# Fitting a nanobody to the helical face of PqqD

A protein surface that mixes hydrophobic and acidic side chains poses a double problem: a binder must cover the greasy part closely without taking water from charges it cannot compensate. Our target, coenzyme PQQ synthesis protein D (PqqD) from Shimia, offers such a surface on its helices and neighbouring loops. Every structure here, and every gain, loss or lack of change, is computed rather than measured.

Target sequence: MKNVGYQNASLCWQAARECSVETNSKGAILTERACGTRHYLNATAAIVYLLCDKCHSTEDIAGFIAEQFSLENLPIDDVQGALDQLQAKGLIQRG

Starting nanobody (VHH): QVQLVESGGGLVQPGRSLRLSCAASGYISSRRYVAWYRQAPGKQRELVASILGNGKINYADSVKGRFTISRDNGKNTVYLQMNSLKPEDTAVYYCNVNLLDYWGQGTQVTVSS

Predicted structure:
């Protein structure tokens, strides 16, 4: 029973580097503090990134998006795609 | 779009407590993510506490054991109980449910001797 909580924590996502974040209804602009590189994220990717805070798993993020956009099913594949892209850019990592 | 109004901030001495409230202008599903964030001058907005749709609660490490997030779905309200306040908790506190659209004026919390 106690291992269920550890399971969820081991699947959490976090930011991999320090960025400043500017948001609006269409998405976000991330600016890396170390080099000034900018990344432009659409609304879904921005939400995914903002929930990479050491405490949210892929399923948690999908649940947020399903409720936010009134989806009938968890968009696990779309969320995983956004996570893969963010990870490939070095913006997030597994916690 | 749901609009959120934060209240309950103030100037307090270290070690004291405050309770923040966040009143929503429209219905908030019991499954909707709700969170408190804070932003100190010159710093980025950071997560303080959140409640996920499945009821899971998360806290930033800096506030664990001192702060408690809760929601009252009947009153469409989210709360943050802040105990054992420290000067580093000084910030404007915001509640939010959609991350991108609405970041209102927030409520100022100042912890100073």
């Amino acid at each position: 029973m106690k291992n269920v909580g550890y399971q969820n924590a081991s699947l959490c996502w976090q930011a991999a580097r320090e960025c400043s974040v500017e948001t609006n209804s269409k998405g976000a602009i991330l600016t890396e503090r170390a080099c000034g590189t900018r990344h432009y994220l659409n609304a879904t990717a921005a939400i995914v990134y903002l929930l990479c805070d050491k405490c949210h798993s892929t399923e948690d993020i999908a649940g947020f998006i399903a409720e936010q956009f009134s989806l009938e099913n968890l968009p696990i594949d779309d969320v995983q795609g956004a996570l893969d892209q963010l990870q490939a850019k070095g913006l997030i990592q597994r916690g | 779009q749901v609009q959120l109004v934060e209240s309950g901030g103030g100037l307090v001495q270290p070690g004291r407590s405050l309770r923040l409230s966040c009143a929503a202008s429209g219905y908030i599903s019991s499954r909707r993510y709700v969170a408190w964030y804070r932003q100190a001058p010159g710093k980025q907005r950071e997560l303080v506490a959140s409640i996920l749709g499945n009821g899971k609660i998360n806290y930033a490490d800096s506030v664990k054991g001192r702060f408690t997030i809760s929601r009252d779905n009947g009153k469409n309200t989210v709360y943050l109980q802040m105990n054992s306040l420290k000067p580093e908790d000084t910030a404007v506190y915001y509640c939010n449910v959609n991350l991108l659209d609405y970041w209102g004026q927030g409520t100022q919390v100042t912890v100073s001797s």

Numbering runs sequentially along each chain, not by an antibody scheme. At the start, the nanobody's three binding loops all reach the target. In CDR1, Tyr33 lies against target Leu51 and Phe64. In CDR2, Lys56 pairs with target Asp60, while Leu99 and Leu100 of CDR3 cover a largely hydrophobic stretch. Each mutant is compared with the working design, meaning the best one so far.

## CDR1 and CDR3 around the target helices

R31N replaces a CDR1 arginine that only grazes target Glu67. Predicted affinity is about the same, and Arg31 stays. Asparagine makes equally marginal contact, which suggests that the opposite charges, although close, contribute little in this design.

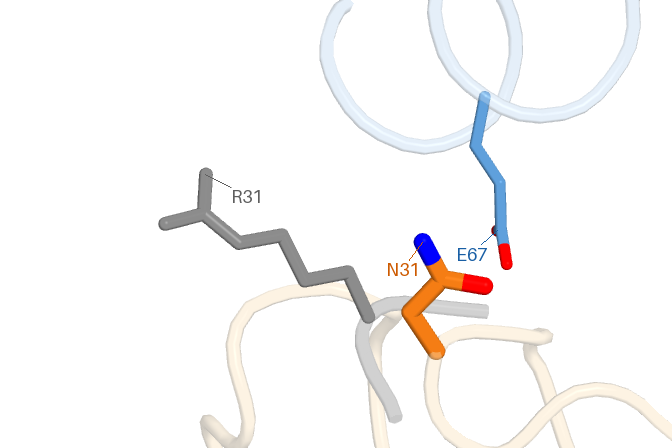
R31N beside target Glu67, with the old side chain in gray, the new one in orange and the target residue in blue. Here and below, any dashes link polar atoms that lie close in one sampled model; a bond that most other predictions lack is treated as absent in the text.

L99G removes the CDR3 side chain that rests against target Leu50, Leu51 and Phe64. Predicted affinity is far lower, so Leu99 is retained. The mutant cannot be placed reliably on the target. Glycine probably leaves a hydrophobic patch uncovered and makes the loop more flexible, raising the cost of ordering it.

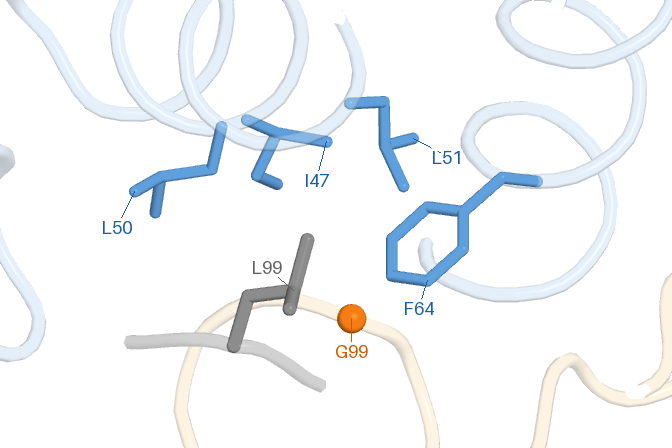
L99G laid onto the earlier design's pose, with target Ile47, Leu50, Leu51 and Phe64.

V97M lengthens a CDR3 residue at the fringe of target Phe64 and Gln68. The mutation is expected to make little difference and is not adopted. Methionine stays just as peripheral, although binder Leu100 picks up a contact with target Ser25. The extra length apparently finds nothing useful to bury.

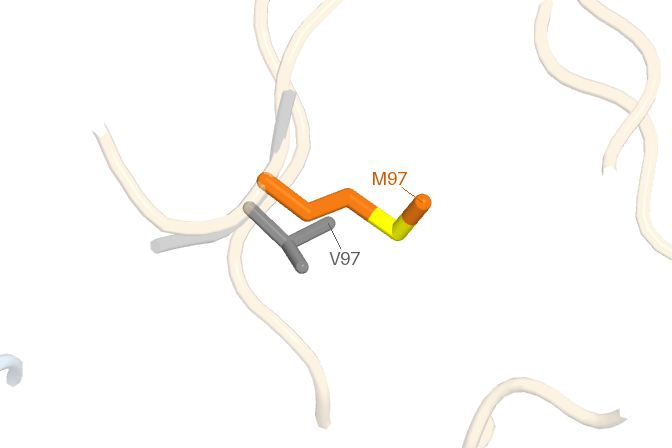
V97M, with no target residue close enough to be drawn.

Back in CDR1, Y33H exchanges the ring lying against target Leu51 and Phe64 for a smaller, more polar one. This is expected to hurt badly, and Tyr33 stays. No dependable binding geometry emerges. Histidine is aromatic too, but it offers less nonpolar surface and costs more to remove from water, a plausible mismatch with these partners.

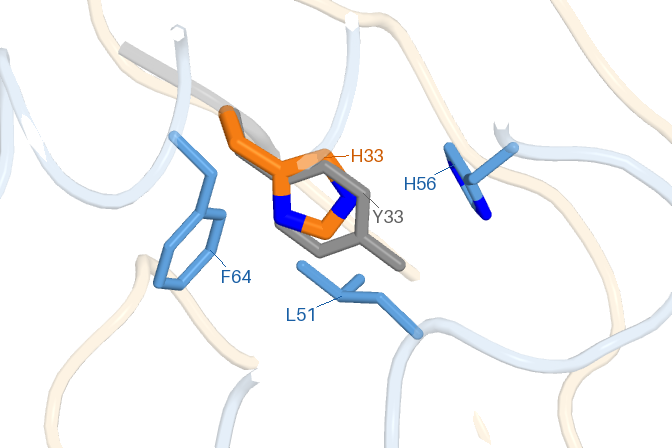
Y33H laid onto the earlier design's pose, with target Leu51, His56 and Phe64.

R31S puts a small hydroxyl side chain where the binder's arginine brushes target Glu67. Predicted affinity hardly moves, leaving the working design unchanged. Serine also just brushes Glu67. Elsewhere, binder Leu100 gains contact with target Ser25, and binder Arg32 loses its hydrogen bond to target Gln68. As with asparagine, the charge at position 31 seems dispensable.

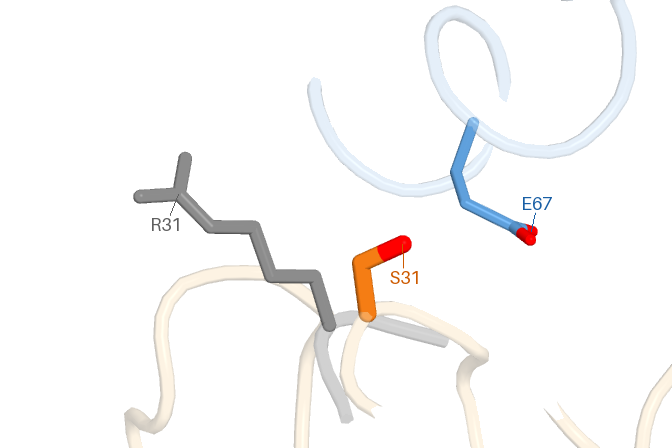
R31S beside target Glu67.

D101W replaces a CDR3 aspartate, in faint contact with target Ser25, with tryptophan. Predicted affinity is higher, and this mutant becomes the working design. The indole lies against target Ser25, Ile47 and Gln68. Binder Arg31 also settles against target Glu67, and binder Leu100 reaches target Ala46. The likely benefit is a wider buried surface: a broad ring can cover an isoleucine and the carbon atoms of polar side chains, whereas a carboxylate prefers to remain hydrated.

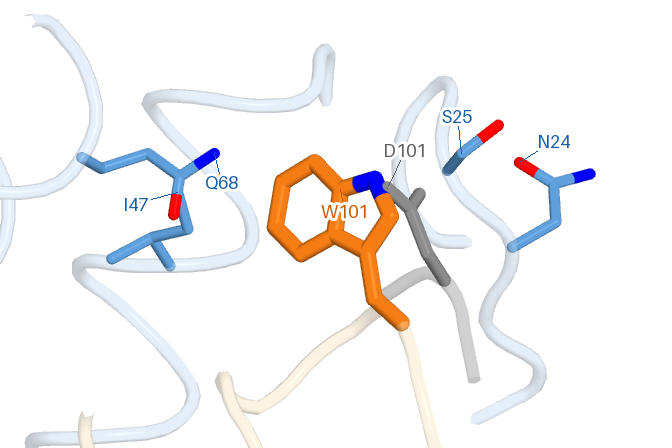
D101W with target Asn24, Ser25, Ile47 and Gln68.

R32N shortens a CDR1 arginine that began with a hydrogen bond to target Gln68 but has no persistent partner in the working design. The mutation is expected to help and is carried forward. Asn32 has no lasting target contact either, and binder Asn98 loses a hydrogen bond to Gln68, so the contacts do not explain the gain. An effect on loop conformation is one possibility.

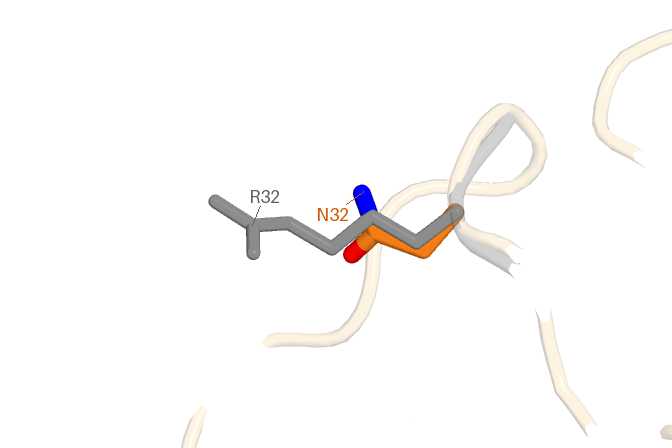
R32N, with no target residue near enough to show.

## The CDR2 flank and the hydrophobic centre

Y59N removes an aromatic ring from a CDR2 position that only skims target Cys55. Predicted affinity is essentially unchanged, and Tyr59 remains. Asparagine keeps the same glancing contact, suggesting that this ring does little at the interface.

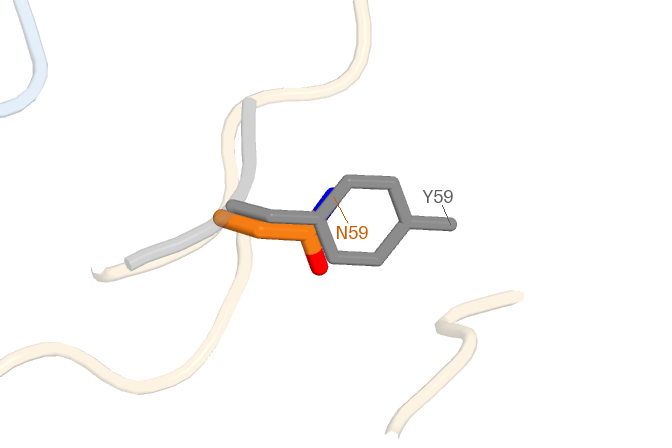
Y59N, with no target residue within drawing distance.

Y33R puts a flexible, charged side chain in place of the CDR1 ring that meets target Leu51 and Phe64. Predicted affinity is much lower, and the mutant is set aside. Its position on the target is uncertain. Neither hydrophobic partner can compensate a buried charge, and together with Y33H this points to a need for tyrosine's broad, largely nonpolar face.

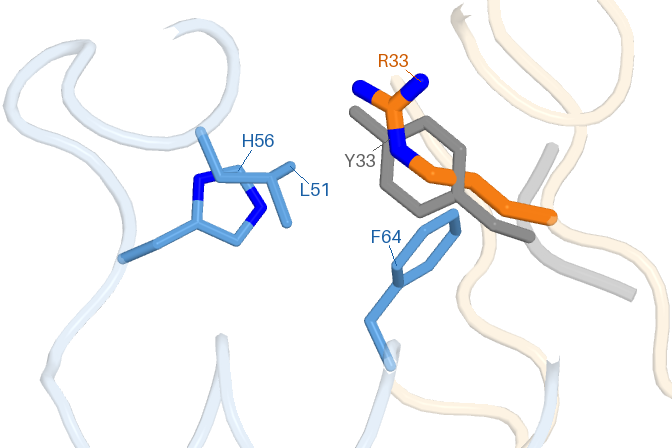
R33 introduced by Y33R, with target Leu51, His56 and Phe64.

L100V trims a carbon from the CDR3 leucine that contacts target Thr23, Ala43, Ala46, Ile47 and Leu50. The change is expected to hurt greatly, so Leu100 stays. Valine holds no consistent contact with the target, and binder Trp101 loses target Ile47. The shorter side chain probably cannot reach into this hollow, and its neighbour may depend on it for positioning.

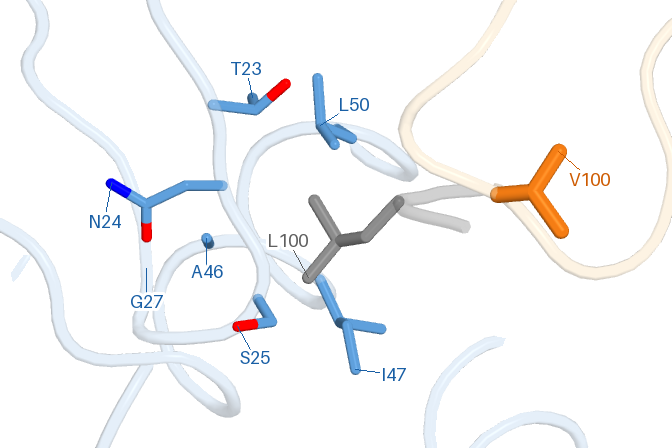
L100V with target residues including Thr23, Ala46, Ile47 and Leu50.

L99I swaps the adjacent CDR3 leucine, now against target Ile47, Leu50, Leu51 and Phe64, for its isomer. Predicted affinity is far lower, and leucine is kept. Isoleucine touches the same residues, so the contacts alone give no explanation. Moving the branch next to the backbone may strain the loop or spoil the fit. Taken with L99G, this suggests that position 99 needs a particular shape as well as hydrophobic bulk.

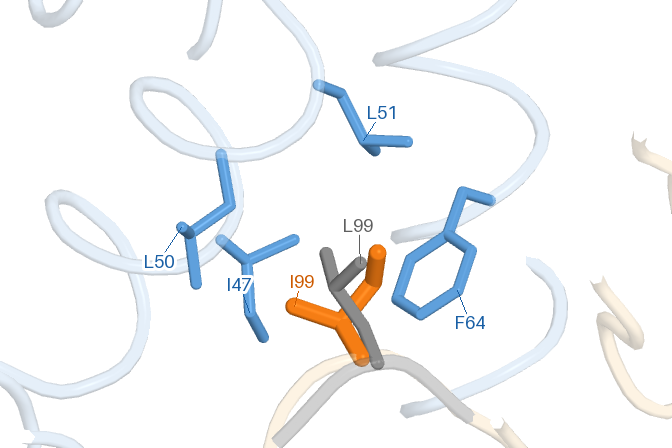
L99I with target Ile47, Leu50, Leu51 and Phe64.

## The polar rim from target Cys55 to Glu67

L52W enlarges the CDR2 residue that sits against target His56 and Asp60. The mutant has much lower predicted affinity and is dropped. No trustworthy arrangement of the complex is found. Crowding is a reasonable guess: where leucine already meets the target, there may be no room for a rigid indole.

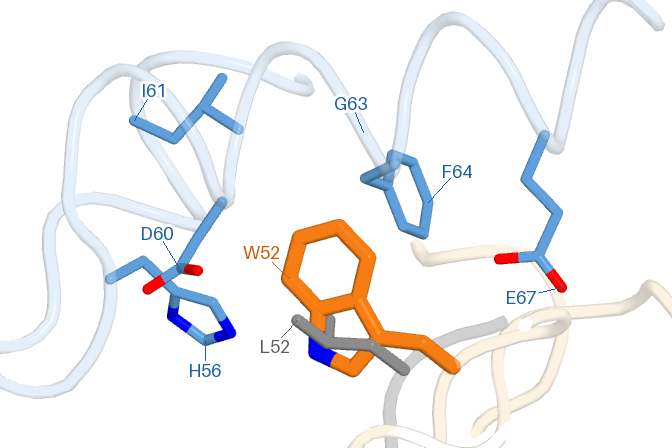
L52W with target residues including His56, Asp60, Phe64 and Glu67.

N58K gives a longer, positively charged side chain to a CDR2 position in contact with target His56. Predicted affinity is higher, and Lys58 joins the working design. It lies along target Cys55 and His56 and forms a salt bridge with target Asp60, while binder Lys56 loses its packing against that aspartate. Lysine seems to suit this rim because its carbon chain can cover the loop while its amino group reaches the acid.

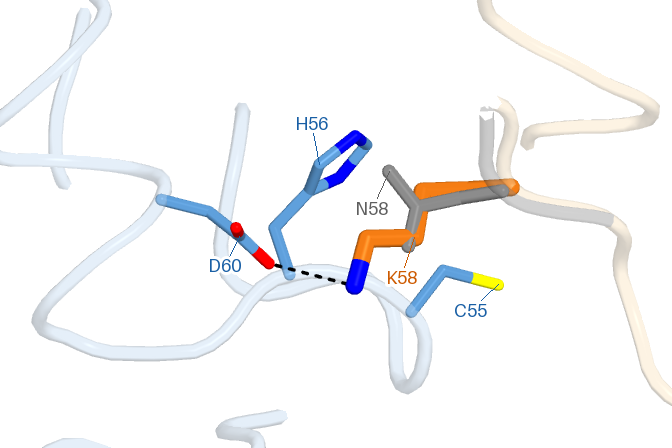
N58K with target Cys55, His56 and Asp60.

R31F replaces the CDR1 arginine, which by now both rests against target Glu67 and forms a salt bridge with it. The mutation is expected to help, and it is kept. Phe31 has no stable contact with the target, but binder Asn32 now meets target Phe64 and Glu67 and hydrogen-bonds to target Gln68. The benefit therefore looks indirect, perhaps a repositioning of CDR1. Losing arginine may not be sufficient, since asparagine and serine were neutral here, although both were tried before Asn32 was present.

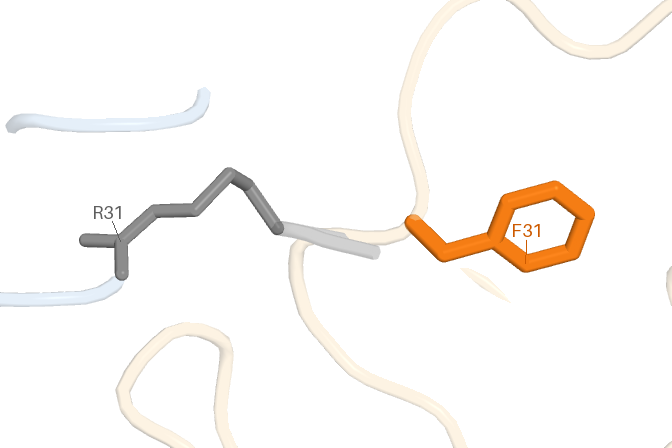
R31F with the old binder laid onto the new pose and no target residue close enough to be drawn.

## Across the site, between CDR3 and CDR2

L100I moves the branch point of the CDR3 side chain that now contacts target Thr23, Ser25, Ala43, Ala46 and Ile47. Predicted affinity holds roughly steady, and the working design keeps leucine. Isoleucine preserves all these contacts. Because it branches next to the backbone just as valine does, the loss with valine more likely reflects size than branching. Notice that position 100 accepts the very swap that position 99 does not.

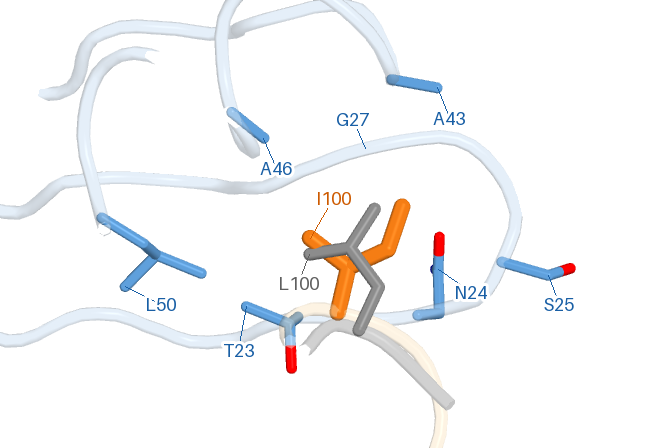
L100I with target residues including Thr23, Ser25, Ala43 and Ala46.

K58F substitutes an uncharged ring for the CDR2 lysine that touches target Cys55 and His56 and pairs with target Asp60. This is expected to hurt severely, so Lys58 stays. Phenylalanine retains only Cys55, and the binder's framework residue Gln44 loses its hydrogen bond to the backbone of target Cys19. The rim appears to reward lysine's charge and flexible reach, and the distant loss hints that the whole binder shifts.

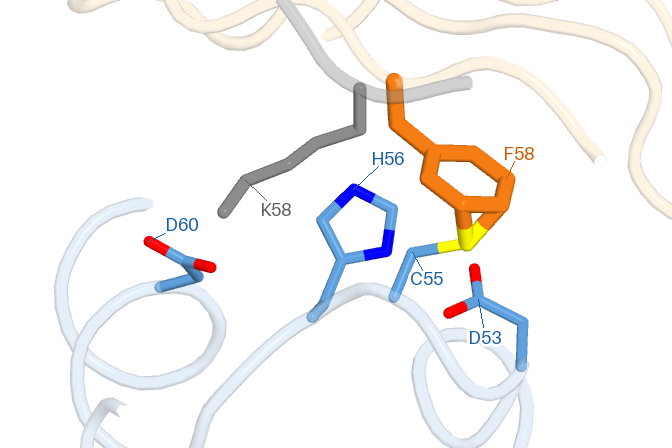
K58F with target Asp53, Cys55, His56 and Asp60.

Y59V places a small hydrophobic residue where the CDR2 tyrosine skims target Cys55. The predicted effect is neutral, and the mutation is not taken up. Valine is just as loosely associated with Cys55. With aromatic, polar and aliphatic residues faring alike, position 59 probably lies outside the important contact area.

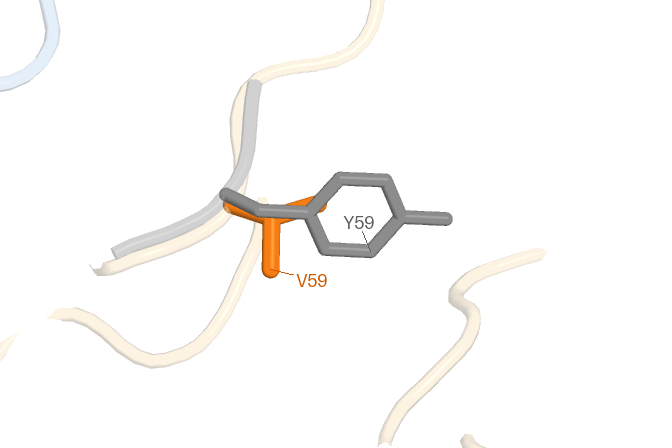
Y59V, with no target residue near enough to show.

N54P introduces proline at a CDR2 position that only grazes target Glu67. Predicted affinity is far lower, and Asn54 is retained. Proline has no sustained target contact. Binder Leu52 gains contact with target Phe64, while binder Tyr33 loses target His56. Proline restricts the backbone and lacks an amide hydrogen, so it may reshape this glycine-flanked turn and disturb the residues nearby.

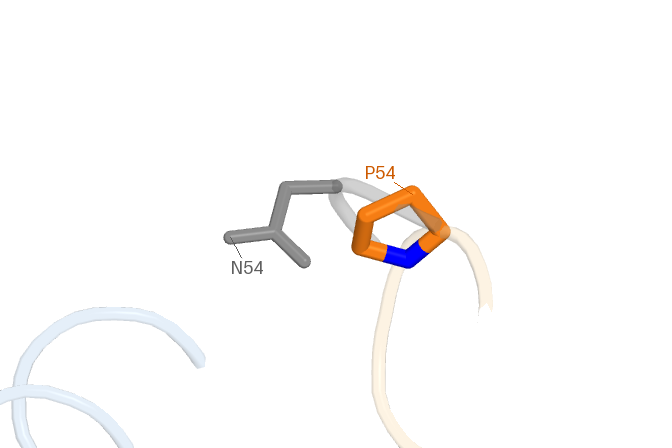
N54P, with no target residue within drawing distance.

L100G strips away the CDR3 side chain lying among target Thr23, Ser25, Ala43, Ala46 and Ile47. Predicted affinity is much lower, and leucine remains. The mutant yields no reliable model of the complex. The series suggests a size requirement: leucine and isoleucine fill this space, while valine and glycine fall short.

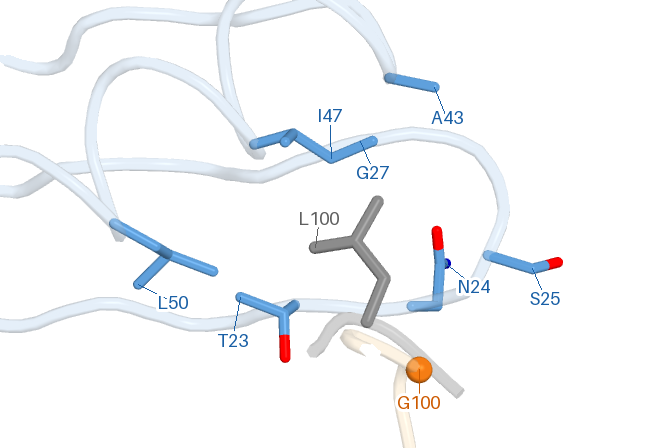
L100G laid onto the earlier design's pose, with target residues including Thr23, Ser25, Ala43 and Ile47.

## The whole interface

The best design overall is R31F/R32N/N58K/D101W. Its predicted affinity is far higher than that of the starting nanobody, and its interface is modelled with confidence.

Final sequence: QVQLVESGGGLVQPGRSLRLSCAASGYISSFNYVAWYRQAPGKQRELVASILGNGKIKYADSVKGRFTISRDNGKNTVYLQMNSLKPEDTAVYYCNVNLLWYWGQGTQVTVSS

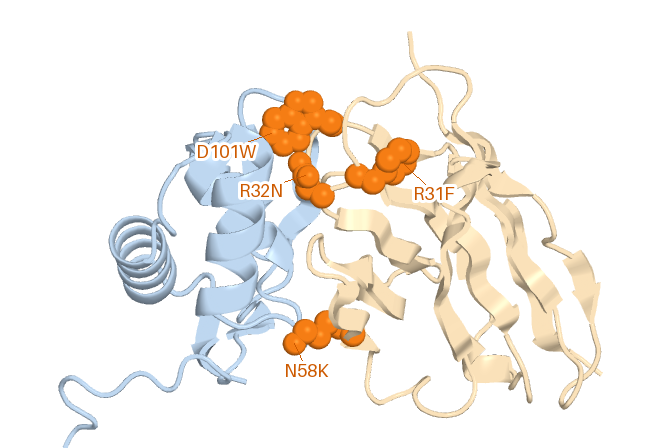
The final complex, with the target in pale blue, the binder in pale orange and the side chains that differ from the start as orange spheres.

For this face of PqqD, the predictions favor a closely fitted hydrophobic centre. Binder Tyr33 and Leu99 cover target Leu51 and Phe64, and neither tolerates the replacements tried. Binder position 100 needs an aliphatic side chain as large as leucine or isoleucine, and tryptophan at 101 extends the covered surface over target Ile47, Gln68 and Phe69.

At the rim, they favor lysine at binder position 58 to reach target Asp60, and leucine over tryptophan at binder position 52. In CDR1 they favor Phe31 alongside Asn32, with the asparagine making the contacts, including a hydrogen bond to target Gln68. Binder positions 59 and 97 appear permissive.

The changes to avoid, on these predictions, are more polar or charged residues at binder position 33, smaller side chains at 99 or 100, isoleucine at 99, bulky rings at 52 or 58, and proline at 54 in the CDR2 turn.